# Refining a Nanobody Against an Actinomycete Acyl-CoA Thioesterase

## The target and its site

The target is an acyl-CoA thioesterase from Actinomycetes, a member of a group of enzymes that cleave the thioester bond of acyl-CoA molecules. The chain shown may be one domain of it.

Target sequence: MTTPVYHYRHLVTFDETNLVGNVYFAHYLHWQGHCRERFLLDHAPGVLKAVQSGELALVTVSCAMDYYAESFGLDVIDVGMTLRGKGANRVEMDFQFCRDDVTVAIGRQTVACMRRDGDRTVPVSVPEELARAVEMFAP

The binder is a nanobody, a single antibody domain that makes contact mainly through three loops, CDR1, CDR2 and CDR3. Its residues are numbered sequentially along the chain, not by an antibody scheme.

Starting nanobody: QVQLQESGGGLVQAGGSLRLSCKASGILFSSAEMTWYRQAPGKERELVALINRNGSTHTVDSVKGRFTISRDNVQNTVYLEMNNLKPEDTAVYYCNALSWSRSLMYWGQGTQVTVSS

Predicted structure:
Amino acid sequence: MTTPVYHYRHLVTFDETNLVGNVYFAHYLHWQGHCRERFLLDHAPGVLKAVQSGELALVTVSCAMDYYAESFGLDVIDVGMTLRGKGANRVEMDFQFCRDDVTVAIGRQTVACMRRDGDRTVPVSVPEELARAVEMFAP
Amino acid sequence: QVQLQESGGGLVQAGGSLRLSCKASGILFSSAEMTWYRQAPGKERELVALINRNGSTHTVDSVKGRFTISRDNVQNTVYLEMNNLKPEDTAVYYCNALSWSRSLMYWGQGTQVTVSS
């Protein structure tokens, strides 16, 4: 069984590092977000447009990281993402972070698809464009 | 065509040992990152251990000291040595290969490990 991996490369800048030179842990969550946004631009631009207009909300329900090794300024981090549907209104993303042929961290994020209905938000099914894109990169 | 074939699963009593194997074909094995995942009934698939191209490894805390991943680049095989097995280790174990250059993952069919109390 073969699954495409959505691949994003990130150059670590010095402003992402601690005093001792390693990456401050929270930046991995930013890289999850960067990868997600690039994916939407590439594979679900209609969904991205709906989010920008306020028609749709992609609400982050949870995120997690497990750290195996340090990264440093000027490292190039390969971020790999696969996706799956989780129920009718959620998408789960799995992340792997690799430097110099070594996986340094893994992560996970879950988003829920929501729509505004007056002064509240209500769940909606994953839009068809996004569901198709998710299936393309589903393990 | 890429194929990953797991073997070595079975039924074992708590405290026992098993050795899982995953033979790969159709990929440049020495350039692939190899990972064992497991999935227990009603639970999400989880990473157990990985071995990088350079031979360095990572094993999750719940199995650290009990499980050892290794690879044989001549036989195109990755192994998982599982010692001091516990009922909570019961799962289907999956072999995974990741190619960063191809941006592809490959999955085996899985092998069942059942640990009786």

The site on the target is built largely from β-strands. The chain's first residues, Met1 to Val5, form one edge. Near them lie His7 and the stretch from Asp78 to Gly80, then Gln96 and Cys98. An acidic loop, Asp100 and Asp101, leads into Val102 and Thr103, with Tyr68 close by.

In the starting model, the binder's CDR3 covers the first strand and the central patch, where Trp100 makes the broadest contact. CDR2 faces Tyr68, Asp101, Val102 and Thr103. Structures and changes in binding alike are computed here; none has been measured.

The mutants follow in order, each compared with the reference, meaning the best design so far. The starting nanobody is the first reference.

## Asn52Asp + Leu104Ile

The first mutant changes one residue in CDR2 and one in CDR3. Asn52 packs against the target's Val102 and hydrogen-bonds to the backbone of Thr103. Leu104 packs against Thr2 and Pro4 on the first strand. Asn52Asp adds a negative charge at nearly constant size, while Leu104Ile only moves a branch of a greasy side chain.

This mutant is far less likely to bind, by the model, and the reference stays as it was. The complex is not predicted with confidence, so there are no new contacts to interpret. One possibility is that Asp52 sits poorly near the binder's own Glu33, another acid that reaches Thr103, but the pair of mutations does not show which one matters.

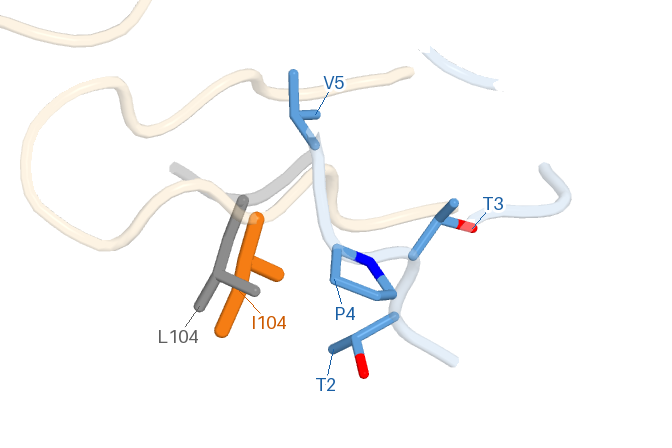
Leu104Ile, with the old side chain gray, the new one orange and the target's Thr2, Thr3, Pro4 and Val5 blue. The close-ups each come from a single predicted structure, whose polar contacts are dashed; the text goes by what most predictions agree on, which may be fewer bonds.

## Glu33Thr + Leu104Ile

Leu104Ile returns with a different partner. Glu33, in CDR1, hydrogen-bonds to the target's Gln96 and Thr103; threonine is smaller and uncharged. Leu104 again starts out against Thr2 and Pro4.

By the model, this mutant is more likely to bind, and both mutations are carried into the new reference. Thr33 now hydrogen-bonds through its side chain to the backbone of Asp101, and Ile104 keeps Thr2 but not Pro4. Elsewhere, the binder's Leu98 gains packing on Val5. A neutral side chain may sit more easily than an acid beside Asp101, though the share of each mutation is unknown.

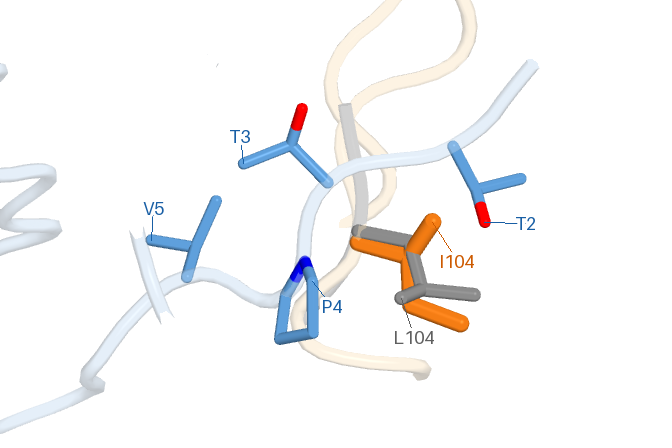
Leu104Ile beside the target's Thr2, Thr3, Pro4 and Val5, this time in the mutant that also carries Glu33Thr.

## Trp100Ser

Trp100, in CDR3, lies across the target's His7, Asp78, Val79, Gly80, Gln96 and Cys98. Serine replaces its large aromatic surface with a small polar group.

The mutant is less likely to bind, by the model, so the reference is kept. Ser100 has no lasting contact with the target. The neighboring Arg102 picks up hydrogen bonds to His7 and Gln96, but Ser103 loses its own to His7 and Leu98 loses Val5. The likely reason is size: serine cannot cover the patch that tryptophan covers.

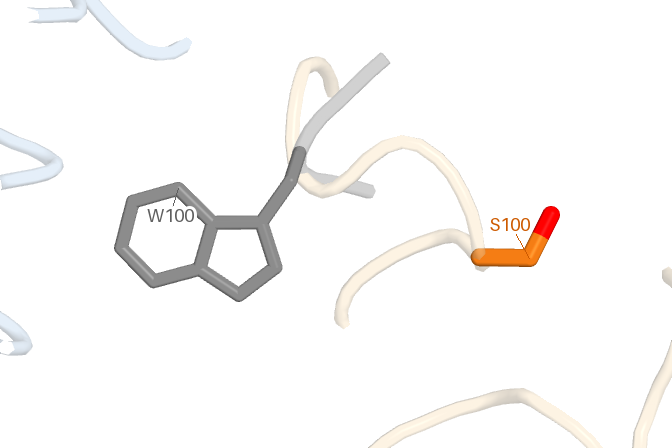
Trp100Ser, with the old binder laid onto the new pose; no target residue is close enough to be drawn.

## Arg53Ser + Leu98Pro

Arg53, in CDR2, packs on Asp101 and hydrogen-bonds to the backbone of Asp100. Leu98, in CDR3, packs on Val5 and Gln96. Serine is short and uncharged; proline is rigid.

The model makes this mutant far less likely to bind, and neither mutation is kept. Both new residues lose their target contacts, and Trp100 lets go of His7, Asp78 and Val79. Proline may disturb the shape of CDR3 and so the placement of Trp100, but the loss of Arg53 could contribute too.

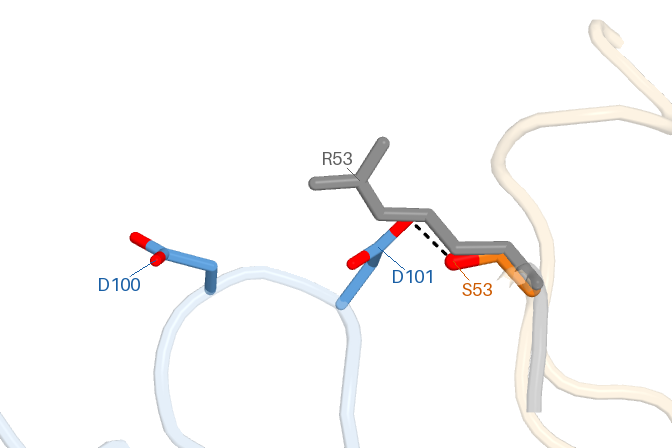
Arg53Ser near the target's Asp100 and Asp101.

## Phe29Val + Asn52Asp

Asn52Asp is tried again, now with Thr33 and Ile104 already in place. Asn52 still packs on Val102 and bonds to the backbone of Thr103. Phe29, in CDR1, has no lasting contact with the target, and valine is a smaller greasy replacement.

This time the mutant is more likely to bind, by the model, and both mutations join the reference. Asp52 packs on Asp101, Val102 and Thr103, and hydrogen-bonds to both the backbone and the side chain of Thr103. The added bond may help, and the absence of Glu33 may make the new acid easier to accept. Val29 touches nothing on the target, so the contacts leave its role open.

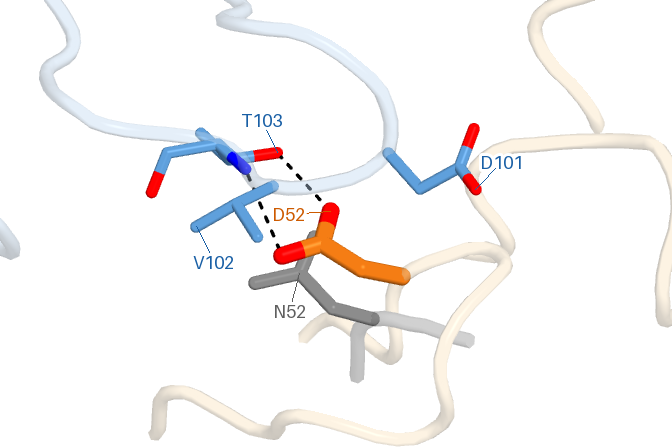
Asn52Asp with the target's Asp101, Val102 and Thr103.

## Leu98Phe + Tyr106Arg

Both mutations are in CDR3. Leu98 packs on the target's Val5, and Tyr106 packs on Thr2. Phenylalanine enlarges the first side chain; arginine makes the second long and positively charged.

The mutant is less likely to bind, by the model, and the reference does not change. That happens even though Phe98 reaches Val5, Gly80 and Gln96, and Arg106 packs on Met1 and Thr2 and bonds to the backbone of Met1. In exchange, Trp107 gives up its contacts with Met1, and Arg53 its bond to Asp100. The bulkier pair may shift the binder enough to cost it those contacts.

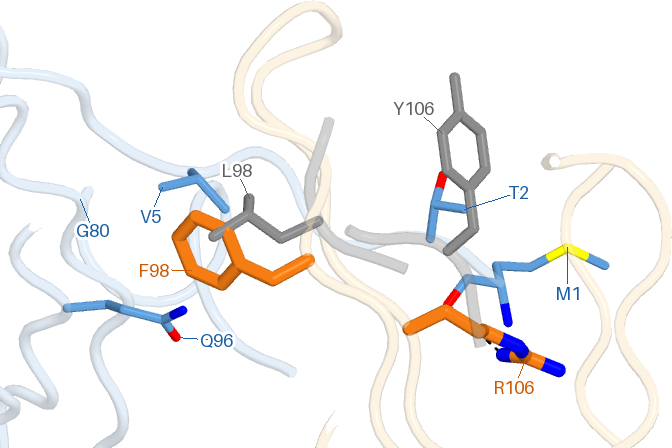
Leu98Phe and Tyr106Arg with the target's Met1, Thr2, Val5, Gly80 and Gln96.

## Leu98Tyr + Tyr106Arg

Here Tyr106Arg is kept and position 98 receives tyrosine, which is phenylalanine plus a hydroxyl group. The old contacts are the same: Leu98 on Val5, Tyr106 on Thr2.

By the model, binding becomes far less likely, and the reference stands. Tyr98 packs on Val5 and Gln96, Arg106 meets Met1 and Thr2 as before, and the same contacts of Trp107 and Arg53 disappear. Since only the hydroxyl separates this mutant from the previous one, a polar group at position 98 is probably unwelcome.

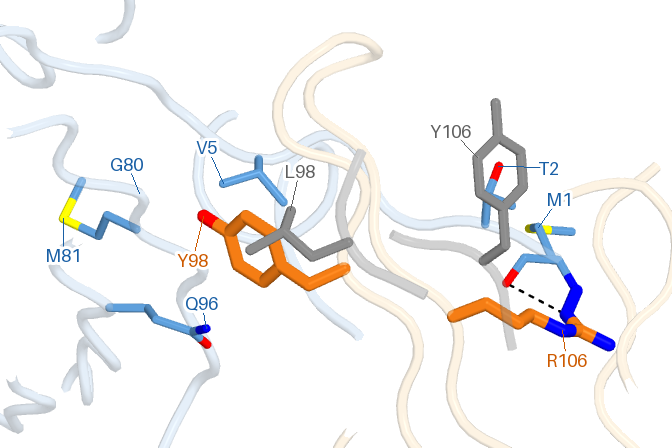
Leu98Tyr and Tyr106Arg with the target's Met1, Thr2, Val5, Gly80, Met81 and Gln96.

## Arg53Ile + His58Gln

Both mutations fall in CDR2. Arg53 forms a salt bridge with Asp101, packs on it, and bonds to the backbone of Asp100. His58 packs on Tyr68. Isoleucine is greasy and uncharged, and glutamine is polar but not aromatic.

The mutant is less likely to bind, by the model, and is set aside. Ile53 still packs on Asp101, and Gln58 on Tyr68. What is missing is the salt bridge and the bond to Asp100, a plausible part of the cost, though His58Gln may add to it.

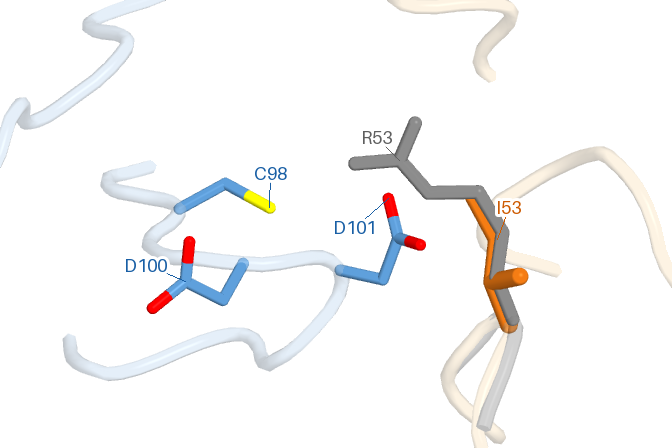
Arg53Ile near the target's Cys98, Asp100 and Asp101.

## His58Leu + Trp100Glu

His58 begins against Tyr68, and Trp100 across the central patch from His7 to Cys98. Leucine is greasy; glutamate is smaller than tryptophan and negatively charged.

This mutant is far less likely to bind, by the model, so nothing is carried forward. Leu58 packs on both Tyr68 and Thr103, yet Glu100 holds no lasting contact, and Leu98 loses Val5. As with serine, the lost aromatic surface is the likely problem, and a charge beside Asp78 may make it worse.

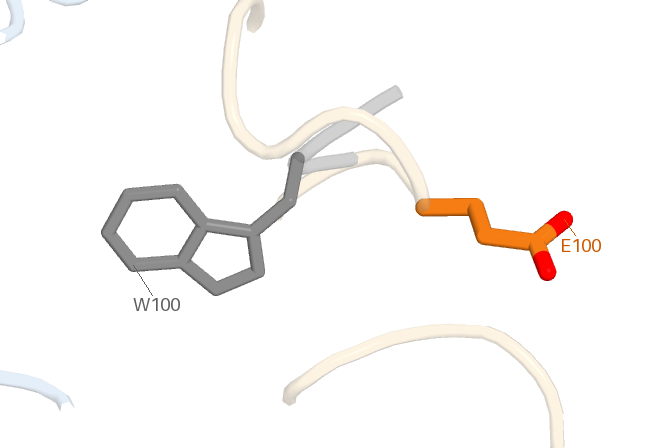
Trp100Glu, with the old binder laid onto the new pose; no target residue is close enough to be drawn.

## Leu50Asp

Leu50, in CDR2, packs on the target's Thr103. Aspartate is shorter, polar and negatively charged.

The single mutation leaves the design far less likely to bind, by the model, and the reference keeps its leucine. The predicted complex is too uncertain to read contacts from. An acid is probably a poor substitute for a greasy side chain here.

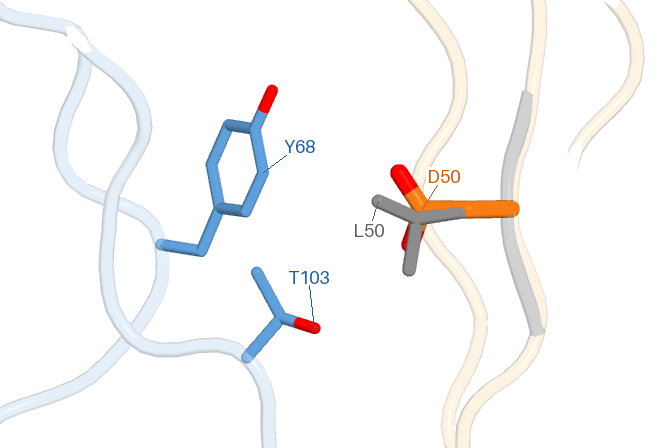
Leu50Asp, laid onto the earlier design's pose, with the target's Tyr68 and Thr103.

## Arg53Gly + Ser103Gly

Two side chains are removed together. Arg53 holds Asp101 by a salt bridge and the backbone of Asp100 by a hydrogen bond. Ser103, in CDR3, bonds to His7 and, backbone to backbone, to Val5.

The mutant is about as likely to bind as the reference, by the model, and the reference is retained. Gly53 and Asn54 each form a backbone-to-backbone bond with Asp101, and Gly103 keeps the one with Val5. These backbone contacts may offset the lost side chains, which suggests that the salt bridge of Arg53 is not indispensable.

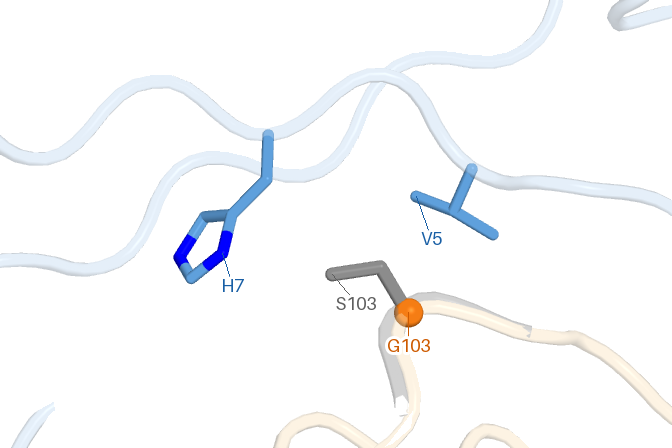
Ser103Gly beside the target's Val5 and His7.

## His58Gln + Trp100Gln

His58 again starts on Tyr68, and Trp100 on His7, Asp78, Val79, Gly80, Gln96 and Cys98. Both become glutamine, which is polar, uncharged and not aromatic.

By the model this mutant is far less likely to bind, and the reference remains. No trustworthy arrangement of the complex emerges, so new contacts cannot be described. The result fits a need for aromatic bulk at position 100, since a neutral replacement fares badly as well, though His58Gln may share the blame.

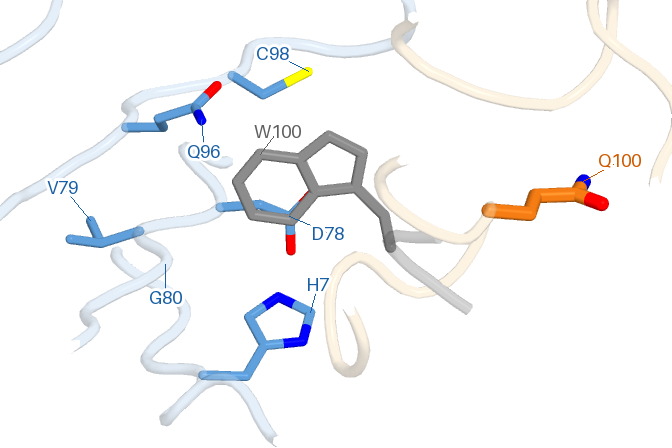
Trp100Gln, laid onto the earlier design's pose, with the target's His7, Asp78, Val79, Gly80, Gln96 and Cys98.

## Asn54Glu

Asn54, in CDR2, packs on the target's Asp101. Glutamate is longer and negatively charged, and so brings an acid toward an acid.

The mutant is more likely to bind, by the model, and Glu54 enters the reference. It packs on Asp101 and Val102 and forms a backbone-to-backbone bond with Asp101, while Asp52 loses its packing on Asp101 and its bond to the side chain of Thr103. The longer side chain's reach to Val102 may help; the contacts do not show how the like charges are accommodated.

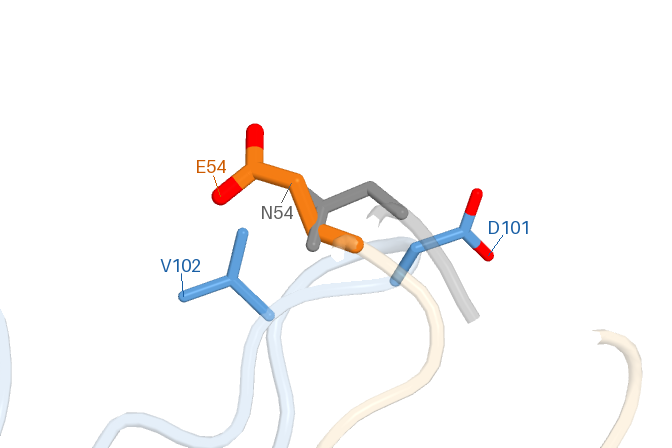
Asn54Glu with the target's Asp101 and Val102.

## Leu50Arg + Arg53Gly

Leu50 packs on Thr103. Arg53 now has a backbone-to-backbone bond with Asp101 as well as its salt bridge there and its bond to Asp100. The mutant places a long positive side chain at 50 and removes the one at 53.

It is far less likely to bind, by the model, and the reference is unchanged. Arg50 makes only marginal contact with Gln96, Thr103 and Ile106, Gly53 keeps the backbone bond, and Asp52 loses its packing on Thr103. Because Arg53Gly was tolerated earlier, alongside Ser103Gly, the charge at position 50 is the likelier fault, though not a proven one.

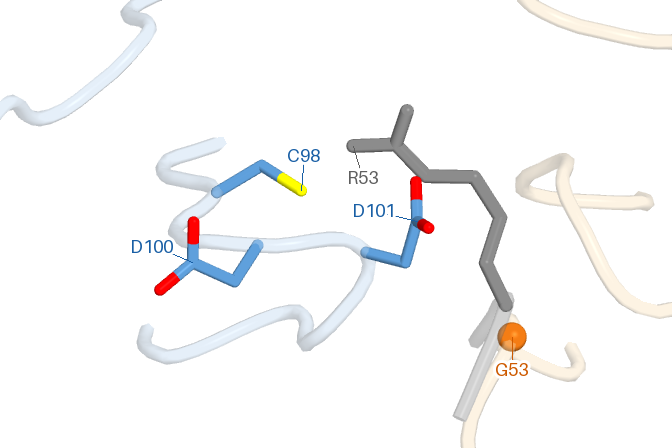
Arg53Gly near the target's Cys98, Asp100 and Asp101.

## Arg53Thr + Leu98Ile

Arg53 starts with the same hold on Asp100 and Asp101, and Leu98 packs on Val5 and Gln96. Threonine is short and neutral; isoleucine is as greasy as leucine but branched differently.

The model rates this mutant far less likely to bind, and both original residues stay. Thr53 only packs on Asp101, and Ile98 has little more than a glancing contact with Val5 and Gln96. Asp52 loses Thr103, and Glu54 its backbone bond to Asp101. Position 98 may be sensitive to shape as well as greasiness, but the two mutations cannot be separated.

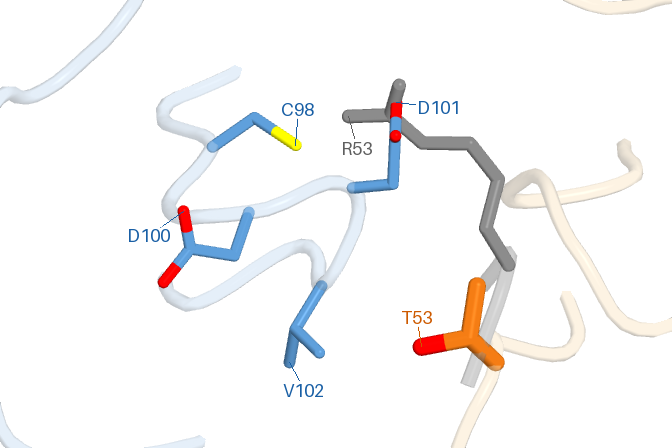
Arg53Thr near the target's Cys98, Asp100, Asp101 and Val102.

## Asp52Glu

Asp52 packs on Val102 and Thr103 and bonds to the backbone of Thr103. Glutamate keeps the charge and is one carbon longer.

That small change makes the design far less likely to bind, by the model, and Asp52 is kept. Glu52 packs on Asp101 and Val102 and bonds to the side chain of Thr103, no longer to its backbone. Arg53 and Glu54 both lose their backbone bonds to Asp101. With charge unchanged, the extra length is the likely cause.

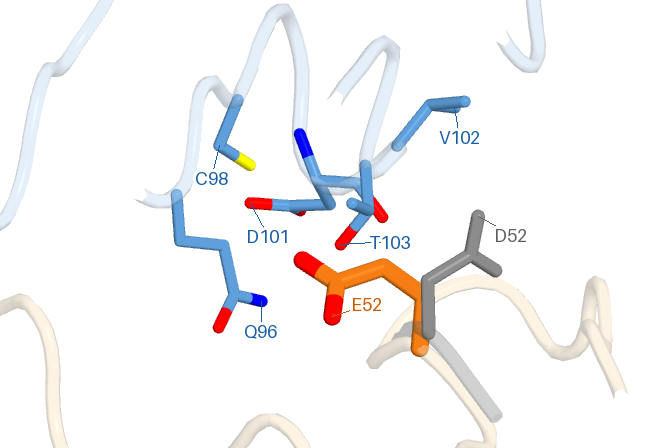
Asp52Glu with the target's Gln96, Cys98, Asp101, Val102 and Thr103.

## The best design

The best design carries Phe29Val, Glu33Thr, Asn52Asp, Asn54Glu and Leu104Ile. It is far more likely to bind than the starting nanobody, by the model, and its predicted interface is confident.

Best nanobody: QVQLQESGGGLVQAGGSLRLSCKASGILVSSATMTWYRQAPGKERELVALIDREGSTHTVDSVKGRFTISRDNVQNTVYLEMNNLKPEDTAVYYCNALSWSRSIMYWGQGTQVTVSS

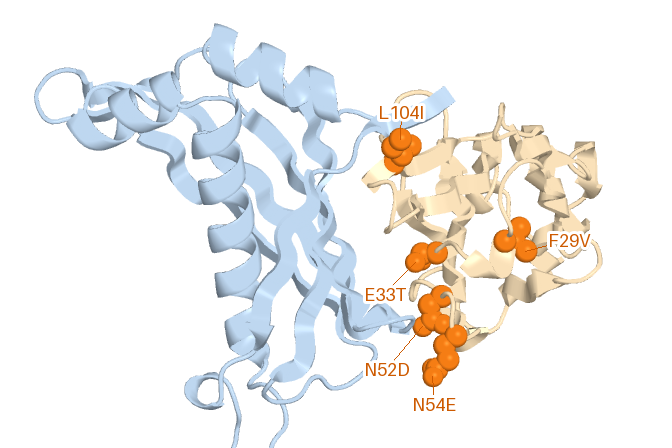
The whole complex, target pale blue and binder pale orange, with the side chains that differ from the start shown as orange spheres.

## What this target wants from a binder

The predictions favor a large aromatic at position 100, spread over His7, Asp78 to Gly80, Gln96 and Cys98. Serine alone is predicted to weaken binding there, and glutamate and glutamine do worse still in mutants that also change His58.

Position 98 favors leucine against Val5 and Gln96. Proline, phenylalanine, tyrosine and isoleucine all appear in weaker mutants, though always with a second mutation. Position 50, facing Thr103, favors a greasy side chain: aspartate fails alone, and arginine fails alongside Arg53Gly.

Around Asp101 to Thr103, the fit is exacting. Aspartate at 52 is favored once Glu33 is gone, whereas glutamate is too long. Glutamate at 54 is favored even beside Asp101, so a simple rule against acids near this loop would mislead. Threonine at 33 appears only with Ile104, and their benefit is shared.

Arg53 is worth keeping, since serine, isoleucine and threonine all sit in weaker mutants, but glycine beside Ser103Gly makes little difference. Along the first strand, small greasy contact from Ile104 suits Thr2, while arginine at 106 comes with the loss of Trp107's hold on Met1. The predictions therefore favor keeping the aromatic center and greasy supports intact, and adjusting the CDR2 edge one short, well-sized side chain at a time.